# Side-chain edits in a minibinder designed against shikimate kinase

The target was shikimate kinase from Pseudomonadota, an enzyme of aromatic amino acid biosynthesis. The site spanned several helices and loops, mixing nonpolar patches with charged side chains.

Target sequence: MGDRIVLIGPMGCGKSTIGRLLAARLRCRFLDSDAIIVRQTGVDIPTIFAIEGESGFRAREHKVLVELSQSDERFVLATGGGAVLLPENRPLLRSIGEVIHLDISIDEQLKRIRHDRNRPLLQVDDLPTRLAELAQARAPLYREVAHWRVFSDGLRADQVLNRILRHRRERARSPSGSTPRR

Starting binder, 69 residues: SREEKEEELEEFIEIIDLLFDLYKMAKAEKEEKEEKGELTEEIIAYYKKVKKLYLMYGDKVSEANKELQ

Predicted complex (target, then binder):
């Protein structure tokens, strides 16, 4: 499980924010699989869905995960909320690195969605509630795939980060991993 | 900053992923109710709203991706 971390979880759980902080602290790259898909294809997501359907997007998502599983590079990987939907991706994610589930309650997810300034169009009617419910329906899959889970309700990003780093140190338990003394 | 634009793109992609699920469900309900003669203005309005949001977020992804190119 060495040097790689894979972050999974629902929209609003902080995968990108926590992932960037983790990568900086671990001195490795931060990667996002959805962003890779968009950069590689050169077309927008609605076009992918319109031409190839959801199955086409999942196939591209799977291909990116396969490529990352074959890399020698150290990184922290943030995944899309739906990355766990394709059954083939579930063992693949675990093979890439330690899969950490950034978990939040539906109430906390709603709070983050309703107050996010990047999503003003979602503040209409009960759409945030419906989106949160759909995202939470994926929770059994996140639990199945993850090696470890951190529940982040009420926590700041630095608090979540520190819990992950503590877990990683305790899991490693290696005297040879100690920093040389001066 | 580039990192802020990348975070925006990632968030918009996650929103579209879920909006597509809602769009499929709304479309299926509209089609089912239409076939049964039970279509209402409320069902039509909800379908149109979800479709509009889905397309609007598609434009946001496309624009964010162009800015990163």
């Amino acid at each position: 499980m060495g040097d790689r971390i894979v972050l999974i979880g629902p929209m609003g759980c902080g995968k990108s924010t926590i992932g960037r902080l983790l990568a900086a602290r671990l001195r490795c790259r931060f990667l996002d699989s959805d962003a890779i898909i968009v950069r590689q294809t050169g077309v927008d997501i609605p076009t992918i869905f319109a031409i190839e359907g959801e199955s086409g997007f999942r196939a591209r998502e799977h291909k990116v995960l396969v490529e990352l599983s074959q890399s020698d590079e150290r990184f922290v990987l943030a995944t899309g909320g739906g990355a766990v939907l394709l059954p083939e991706n579930r063992p693949l994610l675990r093979s890439i690195g330690e899969v950490i589930h950034l978990d939040i309650s539906i109430d906390e997810q709603l709070k983050r969605i309703r107050h996010d300034r990047n999503r003003p169009l979602l503040q209409v009617d009960d759409l945030p509630t419906r989106l949160a419910e759909l995202a939470q329906a994926r929770a059994p899959l996140y639990r199945e795939v993850a090696h470890w889970r951190v529940f982040s309700d009420g926590l700041r990003a630095d608090q979540v980060l520190n819990r992950i780093l503590r877990h990683r140190r305790e899991r490693a338990r290696s005297p040879s991993g100690s920093t040389p003394r001066r | 900053s580039r990192e802020e634009k990348e975070e925006e793109l990632e968030e918009f992609i996650e929103i579209i992923d879920l909006l597509f699920d809602l769009y499929k469900m709304a479309k299926a309900e509209k089609e089912e109710k239409e076939e049964k003669g039970e279509l209402t203005e409320e069902i039509i309005a909800y379908y149109k709203k979800v479709k509009k949001l889905y397309l609007m977020y598609g434009d946001k992804v496309s624009e964010a991706n162009k800015e990163l190119q």

Two binder helices met the site, the first supplying most contacts. All structures, and the effect of every edit, were inferred from computational prediction rather than measured. Each variant was built on the running best and compared with it. Edited residues below are the binder's, and the partners they touch are the target's.

## 1. Positions 10, 18 and 24

The first variant had proline in place of Glu10, isoleucine in place of Leu18 and arginine in place of Lys24. Glu10 had contacted the target's Ser16, Arg20 and Asp32, Leu18 had rested on Met11 and Ala135, and Lys24 had paired with Glu54.

The combination was predicted to be deleterious and gave no reliable complex. Proline may have disrupted the first helix, but no edit was isolated.

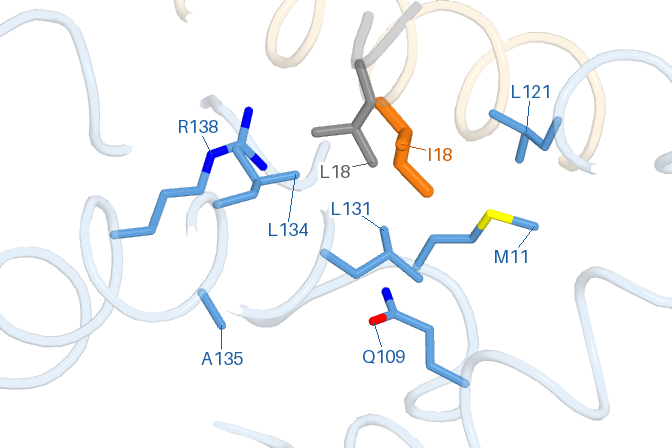
Isoleucine (orange) in place of Leu18 (gray), with target residues (blue) including Met11, Leu131 and Ala135. In every panel, a dashed line is a polar contact in that particular model; the discussion ignores those that don't recur across predictions.

## 2. Positions 3 and 19

Methionine was introduced in place of Glu3, and lysine in place of Leu19. The original residues had only grazed the target's Arg20 and Leu131, respectively.

These edits were expected to reduce affinity, and the binder could not be placed with confidence. A charge near nonpolar Leu131 may have been unfavorable, although such sparse contacts explained little.

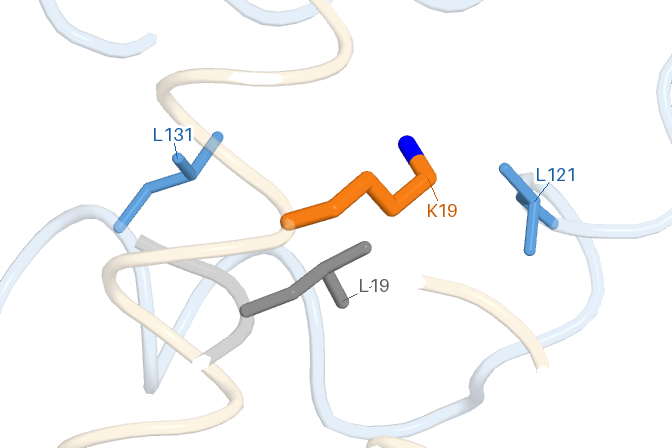
Lysine in place of Leu19, with target Leu121 and Leu131.

## 3. Positions 11, 20 and 54

This variant carried glutamine in place of Glu11, tyrosine in place of Phe20 and tryptophan in place of Tyr54. Glu11 had hydrogen-bonded to the target's Asn118 while lying near acidic Asp116. Phe20 had packed against Phe49 and Glu54, and Tyr54 against Pro46.

The set was predicted to be highly beneficial and became the running best. Gln11 hydrogen-bonded to Arg117, Tyr20 added a hydrogen bond to Glu54, and Trp54 covered both Pro46 and Phe49. Reduced repulsion, an extra hydroxyl and a broader ring could each have contributed.

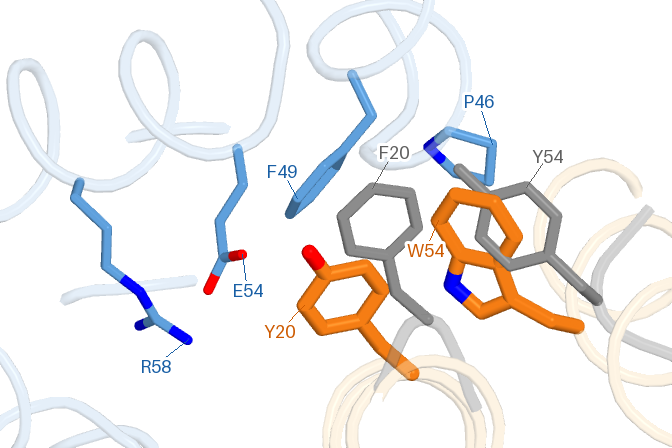
Tyrosine in place of Phe20 and tryptophan in place of Tyr54, with target Pro46, Phe49 and Glu54.

## 4. Positions 42, 62 and 65

The second helix received lysine in place of Glu42, leucine in place of Ser62 and tyrosine in place of Asn65. Glu42 had no consistent partner, whereas Ser62 lay against the target's Asp44 and Asn65 against Val38.

Binding was predicted to be severely impaired. Without a dependable model of the complex, the cause could not be assigned.

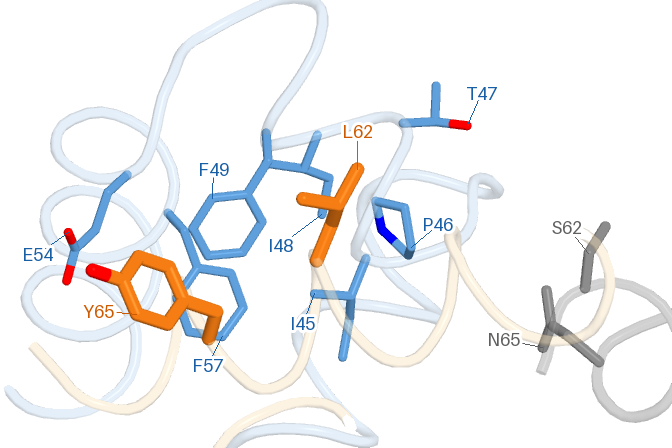
Leucine in place of Ser62 and tyrosine in place of Asn65, overlaid on the earlier pose, with target residues including Ile45, Pro46 and Phe49.

## 5. Positions 10 and 17

The edits were tyrosine in place of Glu10 and serine in place of Asp17. Glu10 had bonded to the target's Ser16 and Arg20 but sat near Asp32. Asp17 had hydrogen-bonded to the Gly81 backbone, close to Asp34.

The pair was predicted to be advantageous and was carried forward. Tyr10 spread across Ser16, Arg20, Phe30 and Asp32, while Ser17 only brushed Gly81. Wider packing and the removal of two acid–acid encounters probably outweighed the lost polar bonds.

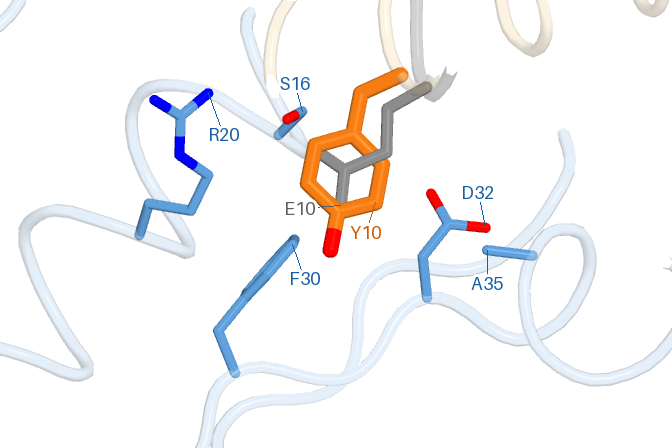
Tyrosine in place of Glu10, with target Ser16, Arg20, Phe30 and Asp32.

## 6. Positions 14 and 65

Threonine stood in place of Glu14, and glycine in place of Asn65. Glu14 had packed against the target's Met11 and hydrogen-bonded to the Gly12 backbone, while Asn65 had touched Val38.

A large reduction in affinity was expected. Thr14 kept the Met11 contact but lost the hydrogen bond, and Gly65 scarcely reached Val38. Threonine was probably too short to reach the backbone, and glycine may also have loosened the second helix.

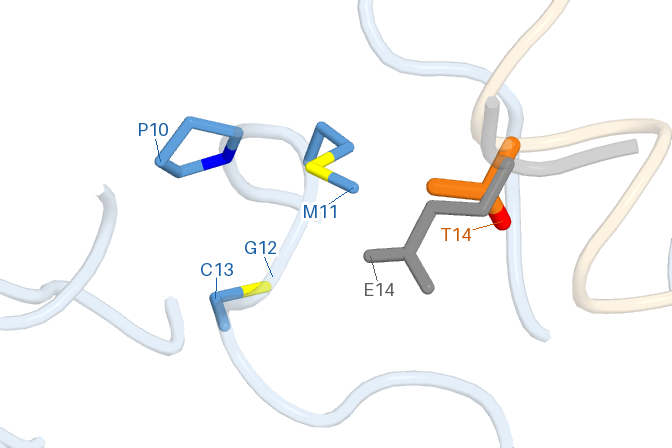
Threonine in place of Glu14, with the target loop from Pro10 to Cys13.

## 7. Position 46

The sole edit was lysine in place of Tyr46, which had packed against the target's Val124, Asp125 and Arg130 and hydrogen-bonded to that arginine.

It was predicted to be highly damaging, leaving the binding mode uncertain. Lysine lacked the ring's flat surface and may also have been repelled by Arg130.

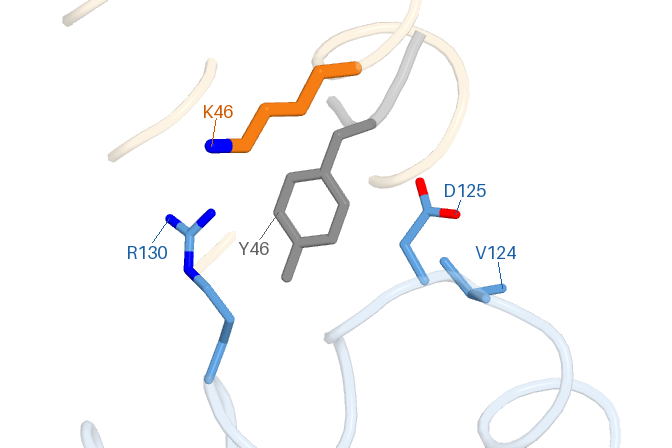
Lysine in place of Tyr46, with target Val124, Asp125 and Arg130.

## 8. Position 13

Leucine was tested in place of Ile13, a first-helix residue lying against the target's Asp34 and Ala35.

This edit was expected to enhance affinity and joined the running best. The partners were unchanged, so contacts did not explain the gain. Leucine's greater helix propensity or different branching may have helped.

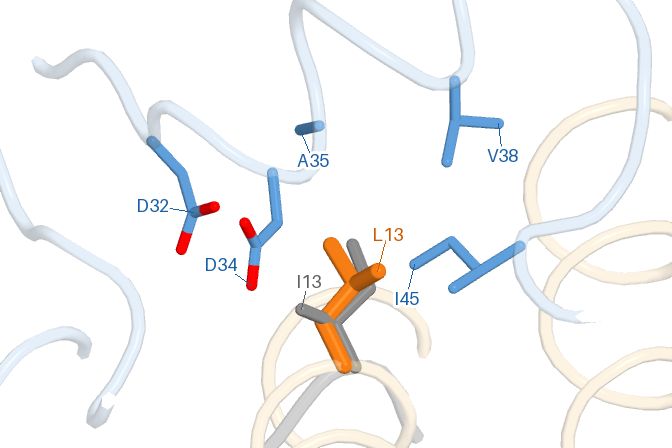
Leucine in place of Ile13, with target residues including Asp34, Ala35 and Val38.

## 9. Positions 7, 19 and 65

This variant combined tryptophan in place of Glu7, lysine in place of Leu19 and aspartate in place of Asn65. The outgoing residues had touched the target's Arg20, Leu121 and Val38, respectively.

The edits were predicted to be strongly deleterious. Trp7 reached Thr17 as well as Arg20, and Lys19 stayed against Leu121, but Asp65 left Val38. The binder's Leu18 also lost Leu121, and its Leu22 lost Val124. Lysine may have disturbed this nonpolar cluster, though it was never tested alone.

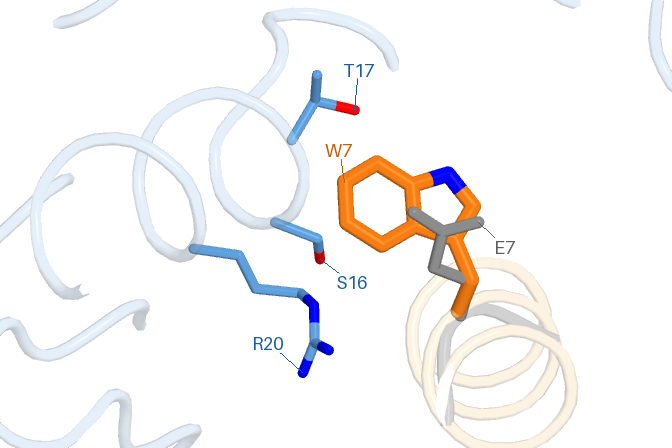
Tryptophan in place of Glu7, with target Ser16, Thr17 and Arg20.

## 10. Positions 6, 14 and 61

The edits were proline in place of Glu6, aspartate in place of Glu14 and alanine in place of Val61. Glu6 had skimmed the target's Arg20, Glu14 had engaged Met11 and the Gly12 backbone, and Val61 had rested on Val38.

Together they were predicted to impair binding greatly, and no convincing arrangement emerged. Helix distortion, shorter reach at position 14 and lost packing were all plausible causes.

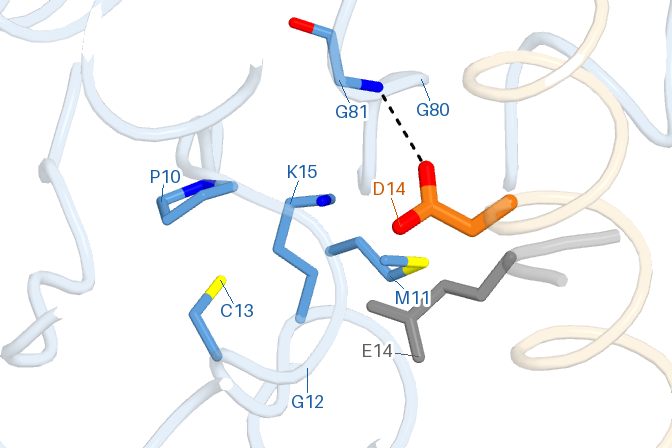
Aspartate in place of Glu14, with target residues including Met11, Gly12 and Lys15.

## 11. Position 65

Tyrosine in place of Asn65, which had packed against the target's Val38, was next examined alone.

The edit was predicted to be deleterious. The ring kept Val38 and added Arg39, but the binder's Lys24 now lay near the target's Arg58 and Arg138. That distant repulsion may have mattered, as the local contacts did not explain the loss.

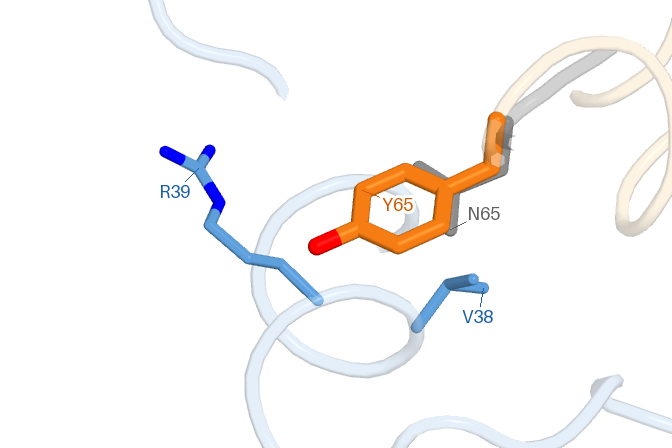
Tyrosine in place of Asn65, with target Val38 and Arg39.

## 12. Position 46

Alanine was placed in the second helix in place of Tyr46, the residue spanning the target's Val124, Asp125 and Arg130.

Affinity was expected to fall sharply. Ala46 made no stable contact, the binder's Ile15 and Leu18 lost Leu121, and its Leu22 lost Val124. Since uncharged alanine fared badly, as lysine had, the tyrosine itself appeared to matter, perhaps by bracing the neighboring packing.

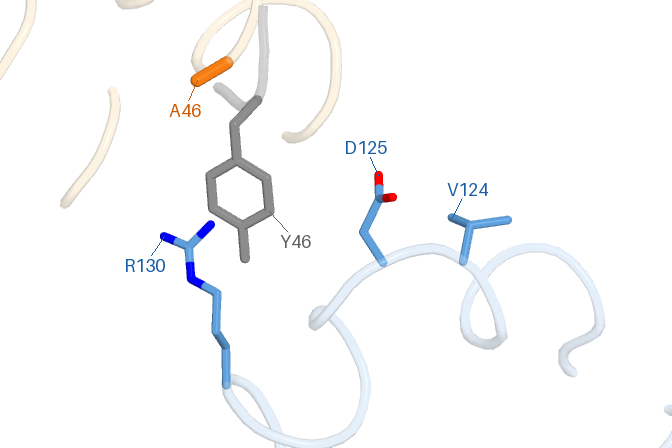
Alanine in place of Tyr46, with target Val124, Asp125 and Arg130.

## 13. Positions 10 and 15

The first helix received aspartate in place of Tyr10 and threonine in place of Ile15. Tyr10 had covered the target's Ser16, Arg20, Phe30 and Asp32, and Ile15 had touched Leu121.

This pair was predicted to be very damaging. The binder shifted, with Asp10 pairing with Arg20 but approaching Asp32, and Thr15 hydrogen-bonding to Arg119. The binder's Leu18 and Leu19 lost Leu121, and its Leu22 lost Val124. The new polar bonds apparently could not replace this packing.

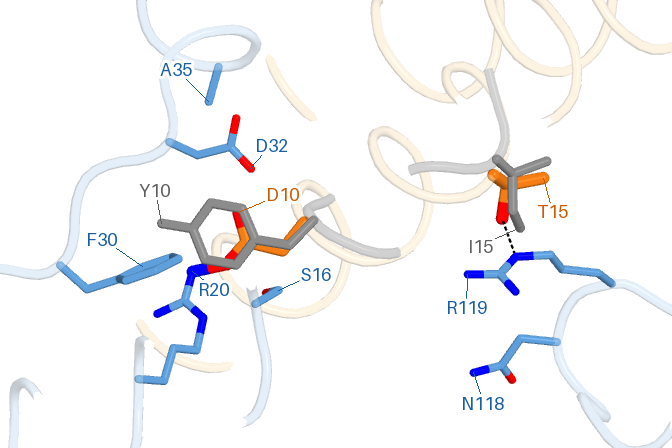
Aspartate in place of Tyr10 and threonine in place of Ile15, with target residues including Arg20, Asp32 and Arg119.

## 14. Position 62

Leucine was tried alone in place of Ser62, which had only marginal contact with the target's Asp44.

The edit was predicted to be neutral and was not retained. Leu62 packed against Val43 and Asp44, and the binder's Gln11 regained its bond to Arg117, but its Glu14 lost Met11 and Gly12. These changes may have offset one another.

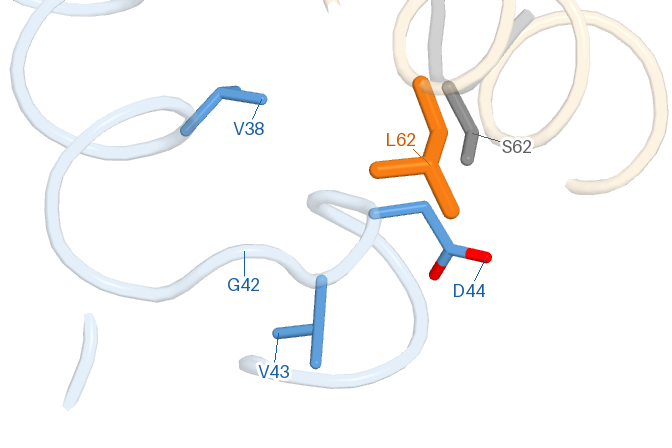
Leucine in place of Ser62, with target Val38, Gly42, Val43 and Asp44.

## 15. Position 54

The single edit was methionine in place of Trp54, whose ring had covered the target's Pro46 and Phe49.

Methionine was predicted to impair binding substantially. It touched only Pro46, and the binder's Tyr20 lost its hydrogen bond to the target's Glu54. A flexible chain probably could not span the patch or support its neighbors as the ring had.

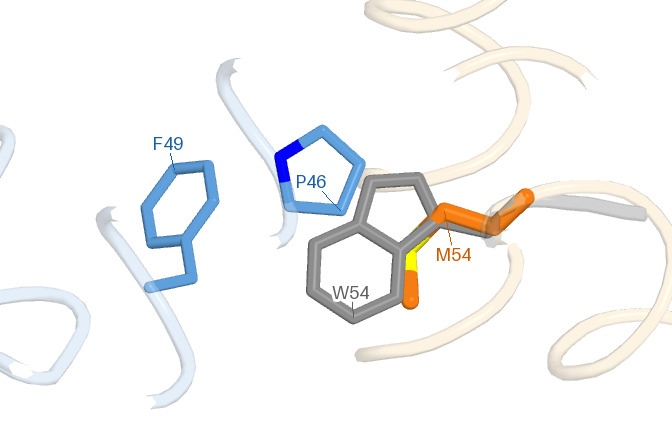
Methionine in place of Trp54, with target Pro46 and Phe49.

## 16. Positions 11 and 16

This variant had glutamate in place of Gln11 and phenylalanine in place of Ile16. Gln11 had lightly touched the target's Arg117, and Ile16 had packed against Ile45 and Pro46.

The pair was expected to reduce affinity. Glu11 formed a salt bridge with Arg117 but lay near Asp116. Phe16 kept only Ile45, and the binder's Trp54 also lost Pro46. Crowding by phenylalanine, renewed repulsion or both could have been responsible.

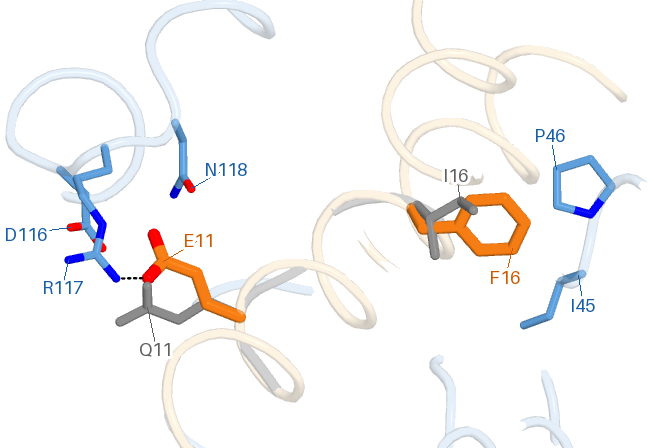
Glutamate in place of Gln11 and phenylalanine in place of Ile16, with target Ile45, Pro46, Asp116 and Arg117.

## The resulting design

Variant 8 was the best overall, carrying Tyr10, Gln11, Leu13, Ser17, Tyr20 and Trp54. Its interface was confidently modelled, and it was predicted to bind far better than the starting design.

Final sequence: SREEKEEELYQFLEIISLLYDLYKMAKAEKEEKEEKGELTEEIIAYYKKVKKLWLMYGDKVSEANKELQ

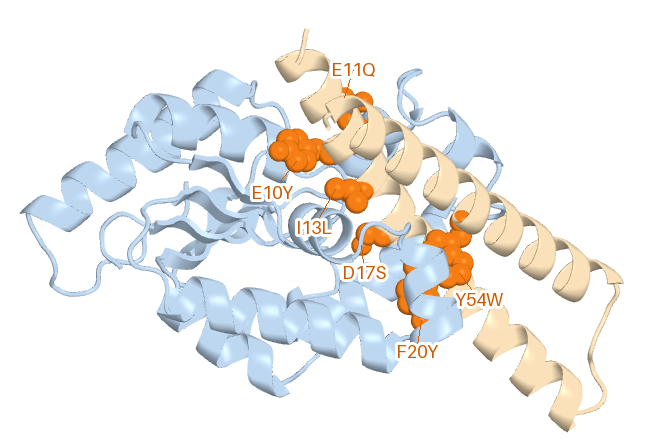
The final complex, with the target pale blue, the binder pale orange and side chains differing from the start as orange spheres.

## What the target wants from a binder

Single edits gave the clearest guidance. The predictions favored tyrosine at binder position 46, against the target's Val124, Asp125 and Arg130; tryptophan at 54, across Pro46 and Phe49; and leucine over isoleucine at 13. Extra bulk brought no benefit at 62, and asparagine was preferred to tyrosine at 65.

Combined edits suggested tyrosines at binder positions 10 and 20, uncharged residues at 11 and 17, and a glutamate at 14 to reach the target's Gly12 backbone. They also favored aliphatic side chains at 15, 18 and 19 around the target's Leu121, and at 16 against Ile45 and Pro46. In the final model, the binder's Asp21, Lys24, Glu29 and Lys49 added salt bridges to Arg138, Glu54, Arg130 and Asp125, respectively.

The predictions argued most clearly against losing the rings at 46 and 54. More tentatively, they disfavored proline or glycine within the helices, polar residues near the target's Leu121, and acidic side chains beside its aspartates, even where a salt bridge was also available.